Scientist: The target is the DUF1858 domain-containing protein from the Bacteroidota/Chlorobiota group, and its site is a mixed surface. Helices offer greasy patches beside both acidic and basic side chains, and a nearby loop adds glycine, proline and a polar residue. A binder has to cover the grease without burying a charge unpaired. The binder here is a minibinder of 84 residues.

Target sequence: MERIEHTTTIEDLVENVPRVVGYLIDQGLPCIVCGQPVWGTLAEMAREKGRTDQEIDKLIADMNSKLVLKKSP
Starting binder sequence: GRNVYAYYDADTDEFEVEETDDPDAGQNRPRPDGKGWTVRAFVQNDRLFLLVRNPKGTLWVLGVPAANALETARAAIREIIAAQ

The predicted pose of the binder on its target:
Amino acid sequence: MERIEHTTTIEDLVENVPRVVGYLIDQGLPCIVCGQPVWGTLAEMAREKGRTDQEIDKLIADMNSKLVLKKSP
Amino acid sequence: GRNVYAYYDADTDEFEVEETDDPDAGQNRPRPDGKGWTVRAFVQNDRLFLLVRNPKGTLWVLGVPAANALETARAAIREIIAAQ
Repeated sequence: MERIEHTTTIEDLVENVPRVVGYLIDQGLPCIVCGQPVWGTLAEMAREKGRTDQEIDKLIADMNSKLVLKKSP
Repeated sequence: GRNVYAYYDADTDEFEVEETDDPDAGQNRPRPDGKGWTVRAFVQNDRLFLLVRNPKGTLWVLGVPAANALETARAAIREIIAAQ
């Protein structure tokens, strides 16, 4: 995964950037329920848990900065 | 930080989790397929996380405390498999 987007599903996120699991726990947005990734997109999950669109934009930017490391050419 | 790697051992018919010096071992390698199962493991925030995909493609995720995590991981993988 080269970039996390508002439309990235939680399952794809966990599969391709597994460290989001711990990151989202620390943010108060746990993405695993009953042992499985929640259904839907990152933005939908964050909104369901009470985040505003502005907060979601900042969240996604932070996730891309911290979890999607620069690739070596 | 502790780096770990999960694999299927056909001689014991078990999934194993072991320490490794490669920080990308669990992220960048093809997962071994033991009877249609795949298992990945990584350490984050003093927890060992297990990503277990069953033969139907359902992804299970479990976090265990890092202390004694390797021994606990084998048991947790067995429990996830047994619950299917």

Colleague: Keep one caution in mind: the structures and binding effects are all computed, not measured, and may be mistaken. In the starting model, the binder's strands lie over the site. Binder Arg40 and Arg53 pair with target Glu15, and Arg53 also with target Glu11. Binder Phe42, Phe49, Leu51, Leu59 and Val61 cover target Pro18, Val14, Val21, Ile25, Ile32 and Pro37, while binder Trp60 sits on target Gly35 and Gln36.

Scientist: Start with a loop residue. Suppose Q27L were present. Would this binder become a poorer binder of the target?

Colleague: No, it is predicted to be about as good as before, so the starting design stays the best design so far. Binder Gln27 lies against target Arg19. Leu27 keeps that contact and adds target Pro18. The extra greasy contact probably offsets the lost polarity without doing more.

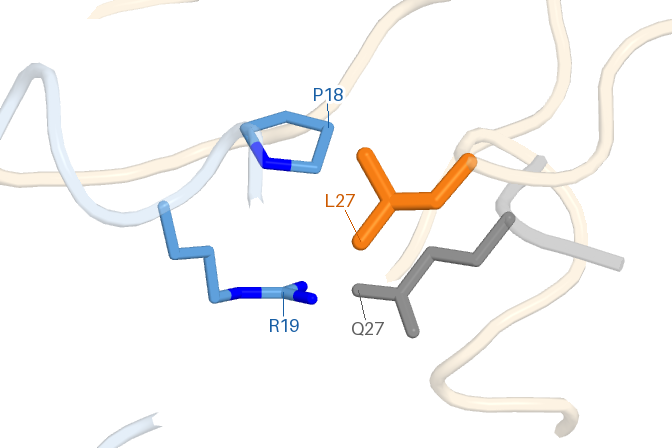
Close-up of Q27L, with the old side chain in gray, the new one in orange and the target's Pro18 and Arg19 in blue. Here and below, any dashes link polar atoms that lie close in one sampled model; a bond that most other predictions lack is treated as absent in the text.

Scientist: Back to Gln27, then, and on to strand 3. Predict the outcome of F42Y on complex formation with the target.

Colleague: Complex formation is predicted to be strongly disfavoured, and the swap is dropped. Binder Phe42 packs against target Pro18 and Arg19, and with Tyr42 the model no longer settles on a reliable placement. The swap adds just one hydroxyl, so a likely reason is that this polar group is poorly suited to a spot that Phe fills with a plain ring.

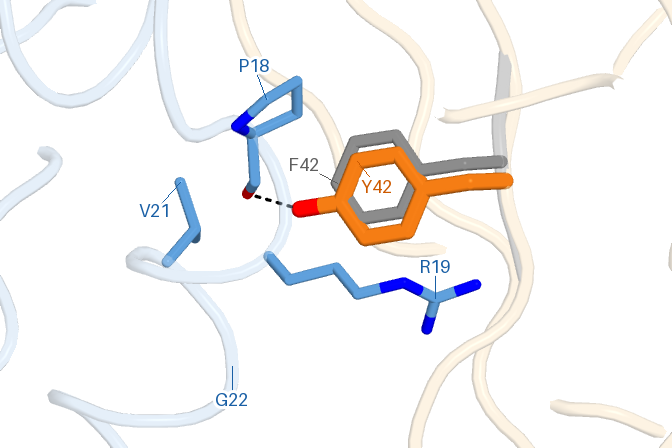
Close-up of F42Y, with the target's Pro18, Arg19, Val21 and Gly22.

Scientist: Return to the loop with an aromatic. Is the Q27F variant going to bind the target worse?

Colleague: Yes, much worse by prediction, so Gln27 remains. Gln27 touches target Arg19, but no trustworthy complex is modelled with Phe27. Since Leu is tolerated here, greasiness alone is not the problem. The bulk of the ring is the likelier one.

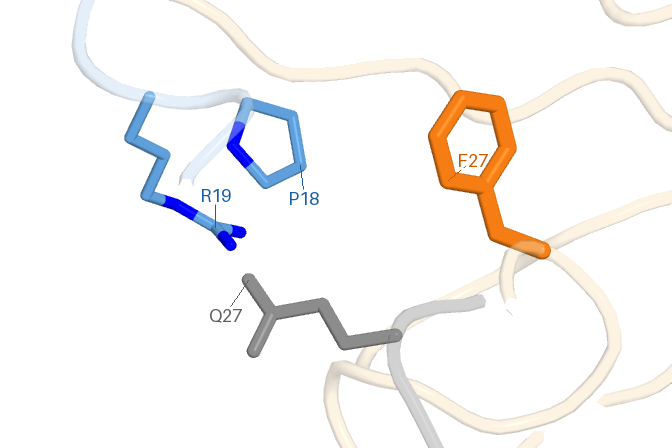
Close-up of Q27F, laid onto the earlier design's pose, with the target's Pro18 and Arg19.

Scientist: Now a glycine on strand 5. Suppose G63V were present. Would this binder become a poorer binder of the target?

Colleague: No, a better one is predicted, and G63V becomes part of the best design so far. Gly63 has no lasting contact with the target. Val63 just grazes target Val21 and Ile25, a small greasy gain. Elsewhere, binder Arg47 gains a salt bridge with target Asp26, while binder Gln44 loses its hydrogen bonds to the backbone of target Arg19 and Gly22. The net gain may come from the added grease and the new charge pair together.

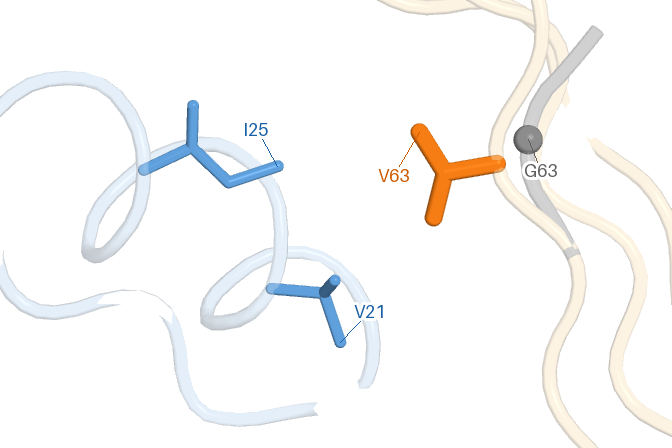
Close-up of G63V, with the target's Val21 and Ile25.

Scientist: On that background, take two swaps together, Q27L and F49I. Predict the outcome of the pair on complex formation with the target.

Colleague: Complex formation is predicted to be favoured, and both swaps are carried forward. Leu27 covers target Pro18 and Arg19, as Gln27 does in this background. On strand 4, Phe49 packs on target Val21 and Gly22, whereas the smaller Ile49 keeps only Val21. Binder Gln44 regains its hydrogen bonds to the backbone of target Arg19 and Gly22, perhaps because the smaller side chain leaves more room. Q27L alone made little difference in the starting design, but F49I has no mutant of its own, so the credit stays shared.

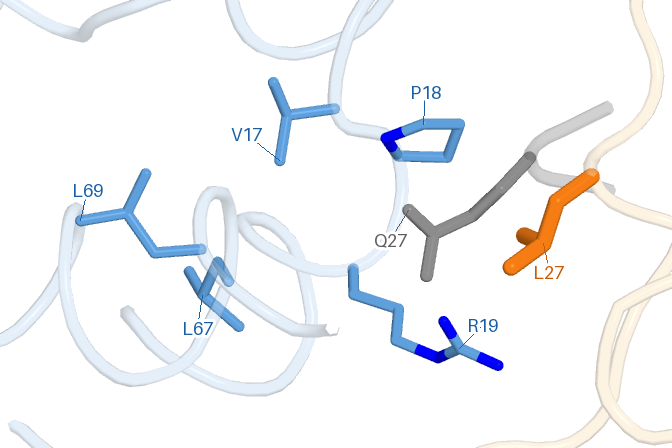
Close-up of Q27L, with the target's Val17, Pro18, Arg19, Leu67 and Leu69.

Scientist: Another pair: D24R in the loop and V61H on strand 5. Is this variant going to bind the target worse?

Colleague: Yes, far worse by prediction, and neither swap is kept. Binder Asp24 forms a salt bridge with target Arg19, and binder Val61 packs on target Ile32 while sharing a backbone-to-backbone hydrogen bond with Gly35. With both changed, the model gives no dependable pose. Arg24 would set positive against positive, and His61 puts a polar ring where a greasy side chain sat. Either could be the cause.

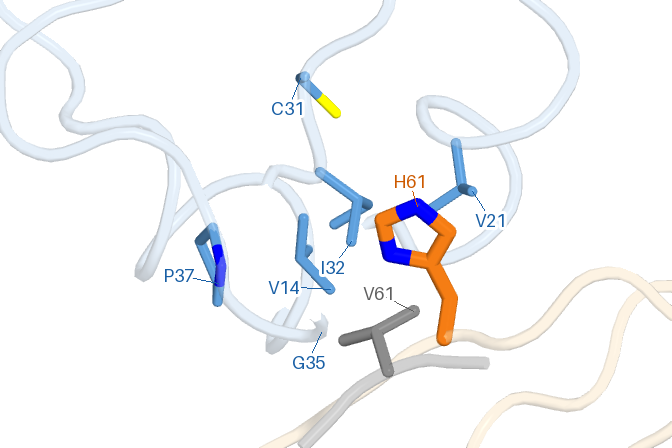
Close-up of V61H, laid onto the earlier design's pose, with the target's Val14, Val21, Cys31, Ile32, Gly35 and Pro37.

Scientist: Next, a larger side chain on strand 4. Suppose L51W were present. Would this binder become a poorer binder of the target?

Colleague: Yes, a poorer one is predicted, so Leu51 stays. Leu51 packs on target Val14. Trp51 instead hydrogen-bonds to that residue's backbone and packs on target Glu15. Meanwhile binder Arg40 loses its salt bridge with Glu15. The bulky ring may be disturbing that charge pair, and the new contacts don't make up for it.

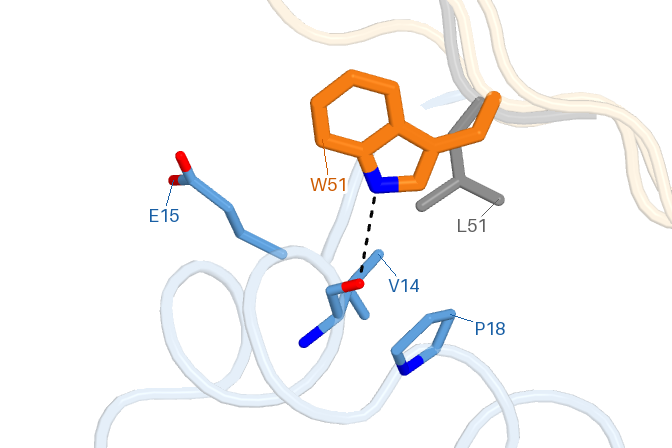
Close-up of L51W, with the target's Val14, Glu15 and Pro18.

Scientist: That brings up Arg40 itself. Predict the outcome of R40E on complex formation with the target.

Colleague: Complex formation is predicted to be heavily disfavoured, and Arg40 is retained. Its side chain has a salt bridge with target Glu15 and a hydrogen bond to that residue's backbone. Glu40 has no steady contact at all, as expected when negative faces negative. The salt bridges from binder Asp24 to target Arg19 and from binder Arg53 to target Glu11 go too. Some new packing on target Pro18 and Arg19 doesn't compensate.

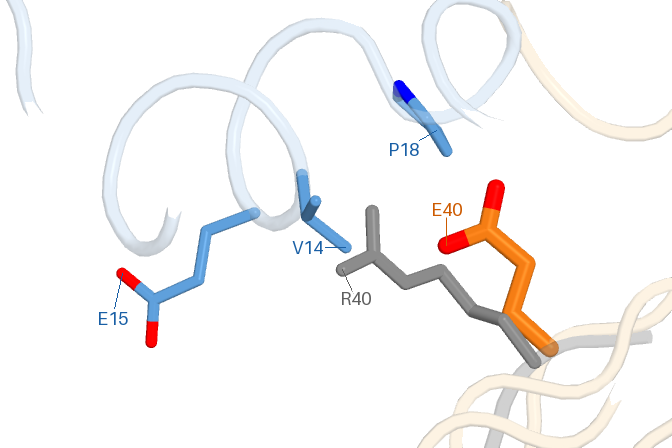
Close-up of R40E, with the target's Val14, Glu15 and Pro18.

Scientist: Then a double mutant, D24N with L59E. Is this variant going to bind the target worse?

Colleague: Yes, much worse is the prediction, and both swaps are discarded. Asp24 pairs with target Arg19, and Leu59 packs on target Val14 and Pro37. No credible pose remains for the mutant. Asn24 gives up a charge, while Glu59 brings a negative charge into a greasy contact with acidic residues nearby. The second looks like the harsher change, but the pair can't be separated.

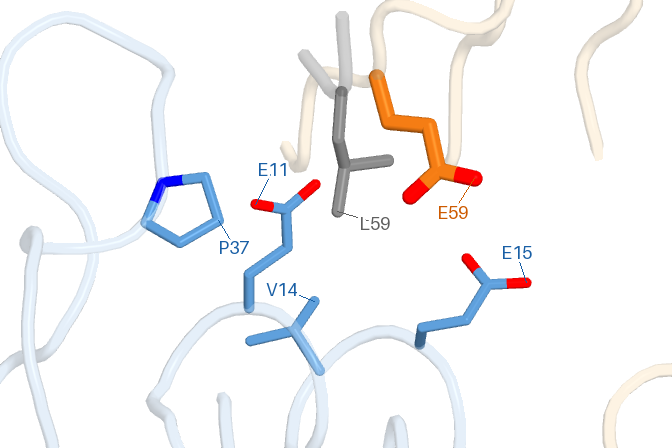
Close-up of L59E, laid onto the earlier design's pose, with the target's Glu11, Val14, Glu15 and Pro37.

Scientist: Val61 again, on its own this time. Suppose V61Y were present. Would this binder become a poorer binder of the target?

Colleague: Yes, a far poorer one by prediction, so Val61 stays. Tyr61 keeps target Ile32 and the backbone hydrogen bond with Gly35, and even adds packing on target Val14 and Pro37. Yet binder Arg40 loses its salt bridge with target Glu15. More contact at one residue isn't a better interface overall. The large, partly polar ring probably costs more than it brings.

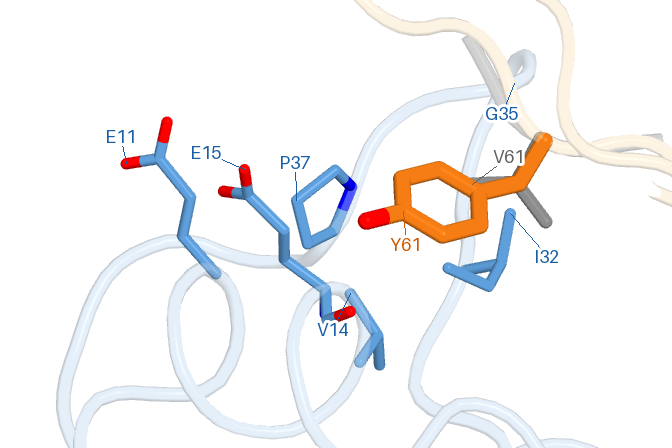
Close-up of V61Y, with the target's Glu11, Val14, Glu15, Ile32, Gly35 and Pro37.

Scientist: And the loop leucine now in place? Predict the outcome of L27P on complex formation with the target.

Colleague: Complex formation is predicted to be disfavoured by a wide margin, and Leu27 is kept. Leu27 covers target Pro18 and Arg19, but Pro27 reaches only Pro18. The salt bridges from binder Asp24 to target Arg19 and from binder Arg53 to target Glu11 also disappear. Proline is smaller and more rigid, which may unsettle this loop.

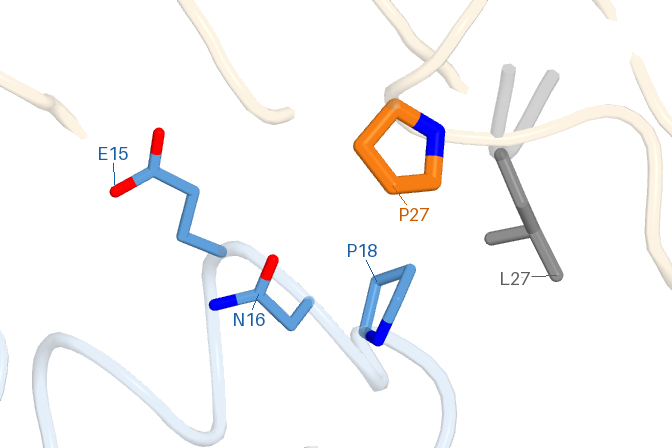
Close-up of L27P, with the old binder laid onto the new pose and the target's Glu15, Asn16 and Pro18.

Scientist: Two arginines change at once: R40H and R47E. Is this variant going to bind the target worse?

Colleague: Yes, far worse, the predictions say, and both arginines stay. His40 packs on target Pro18 but has lost Arg40's salt bridge and hydrogen bond to target Glu15. Arg47 packs on target Ile25 and pairs with Asp26, while Glu47 only skims Ile25. Glu47 would repel Asp26, and His is a weaker partner for Glu15 than Arg. R40E alone was also harmful, but how much each swap costs here is unknown.

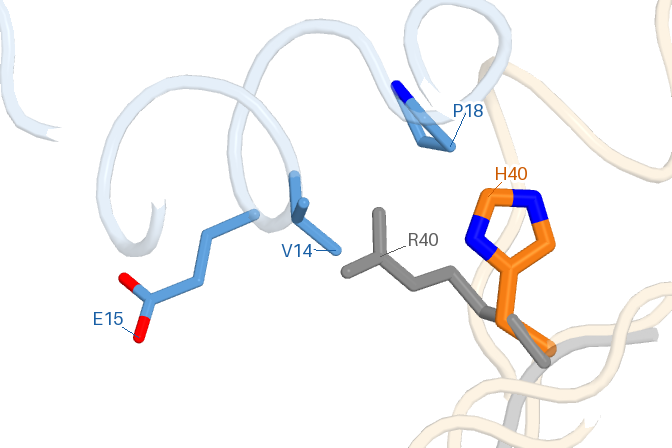
Close-up of R40H, with the target's Val14, Glu15 and Pro18.

Scientist: Now a charge on strand 3. Suppose Q44E were present. Would this binder become a poorer binder of the target?

Colleague: No, a better one is predicted, and Q44E joins the best design so far. Gln44 hydrogen-bonds to the backbone of target Arg19 and Gly22 and packs on both. Glu44 gives up those hydrogen bonds, still packs on Arg19 and forms a salt bridge with it. Opposite charges meeting is the likely benefit, even though binder Val63 loses its packing on target Ile25.

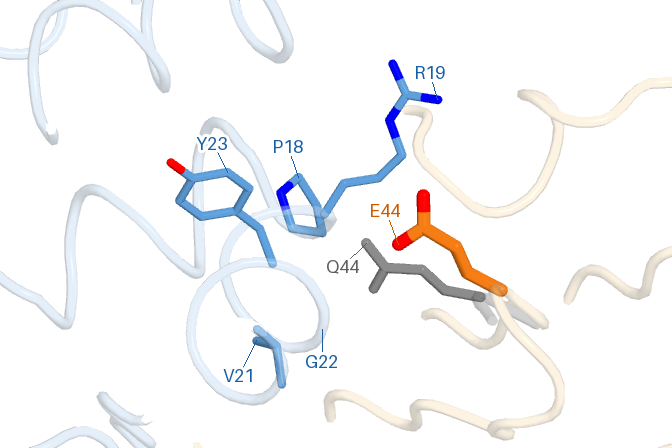
Close-up of Q44E, with the target's Pro18, Arg19, Val21, Gly22 and Tyr23.

Scientist: What about the binder's helix? Predict the outcome of T72D on complex formation with the target.

Colleague: Complex formation is predicted to be disfavoured, so Thr72 stays. Neither Thr72 nor Asp72 has a steady contact with the target. The one recorded loss is a hydrogen bond from binder Arg29 to target Asn16, and the contacts don't really explain the result.

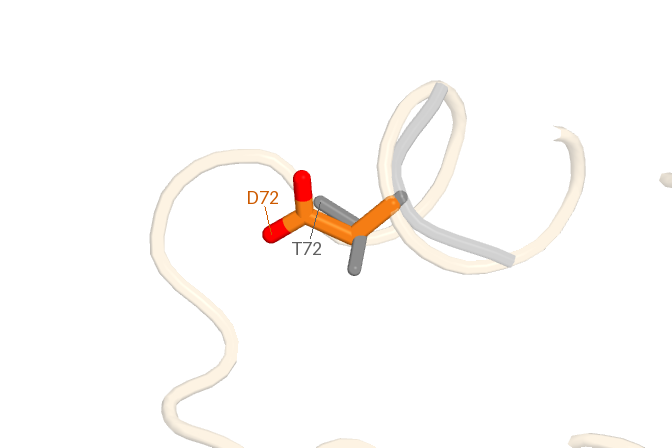
Close-up of T72D, with no target residue near enough to be drawn.

Scientist: Back on strand 5, is the W60R variant going to bind the target worse?

Colleague: Yes, worse by prediction, and Trp60 is kept. Trp60 packs on target Gly35 and Gln36, and Arg60 makes only slight contact with them. The broad aromatic surface probably covers this loop better than a charged chain with no acidic partner there.

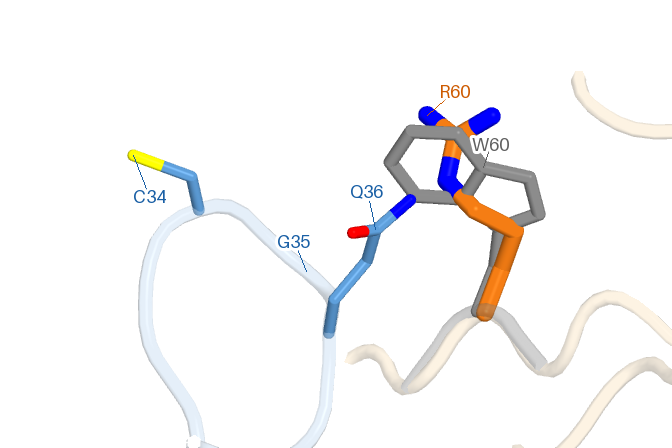
Close-up of W60R, with the target's Cys34, Gly35 and Gln36.

Scientist: A swap of similar size, then. Suppose V61T were present. Would this binder become a poorer binder of the target?

Colleague: Yes, a much poorer one is predicted, and Val61 remains. Val61 packs on target Ile32 and Pro37 and shares the backbone hydrogen bond with Gly35. Thr61 loses all of that, touching target Val14 instead, and the whole pose shifts. Binder Leu27 loses target Pro18 and Arg19 as well. Thr is close to Val in size, so its polarity is the likelier fault.

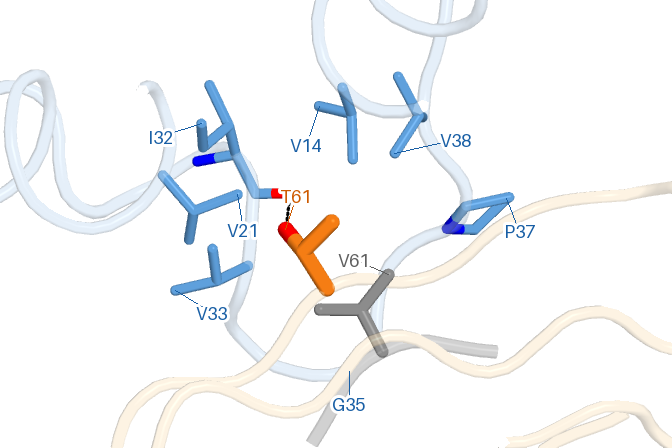
Close-up of V61T, with the target's Val14, Val21, Ile32, Val33, Gly35, Pro37 and Val38.

Scientist: Which design stands as the best overall?

Colleague: The one carrying Q27L, Q44E, F49I and G63V, predicted to be far better than the start.

Final binder sequence: GRNVYAYYDADTDEFEVEETDDPDAGLNRPRPDGKGWTVRAFVENDRLILLVRNPKGTLWVLVVPAANALETARAAIREIIAAQ

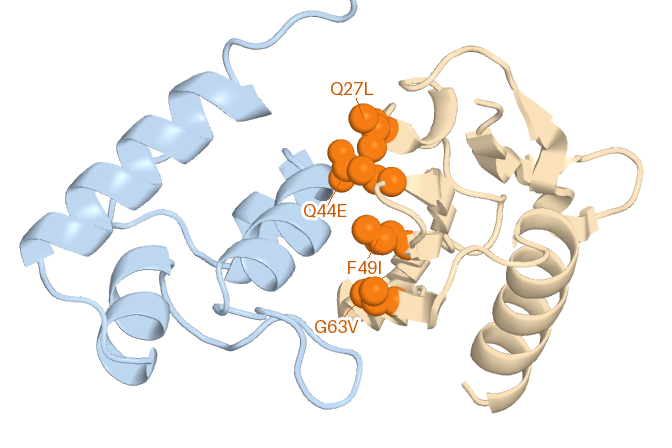
The whole final complex, with the target in pale blue, the binder in pale orange and the side chains that differ from the start as orange spheres.

Scientist: So what does this target want from a binder?

Colleague: The predictions favor matched charges around a greasy core. Target Glu15 and Glu11 want positive partners: keep Arg at binder position 40, and Arg53, never varied, fits the same role. Arg47 suits target Asp26, though it was changed only alongside Arg40. Target Arg19 favors an acid at position 44.

For the grease, position 42 favors Phe over Tyr, and position 51 favors Leu over Trp. Position 61 wants a small, nonpolar Val: Tyr and Thr each fail alone, and His fails in a pair. Position 27 accepts Gln or Leu but not Phe or Pro. Ile49 and Leu59 look suitable, with less certainty, since both were tested only in pairs. Val63 helps modestly, and Trp60 suits the Gly35 and Gln36 loop.

Avoid acids facing Glu15, polar groups in the greasy contacts, and extra bulk for its own sake. And T72D is a reminder that a residue away from the interface can still matter, for reasons the contacts don't show.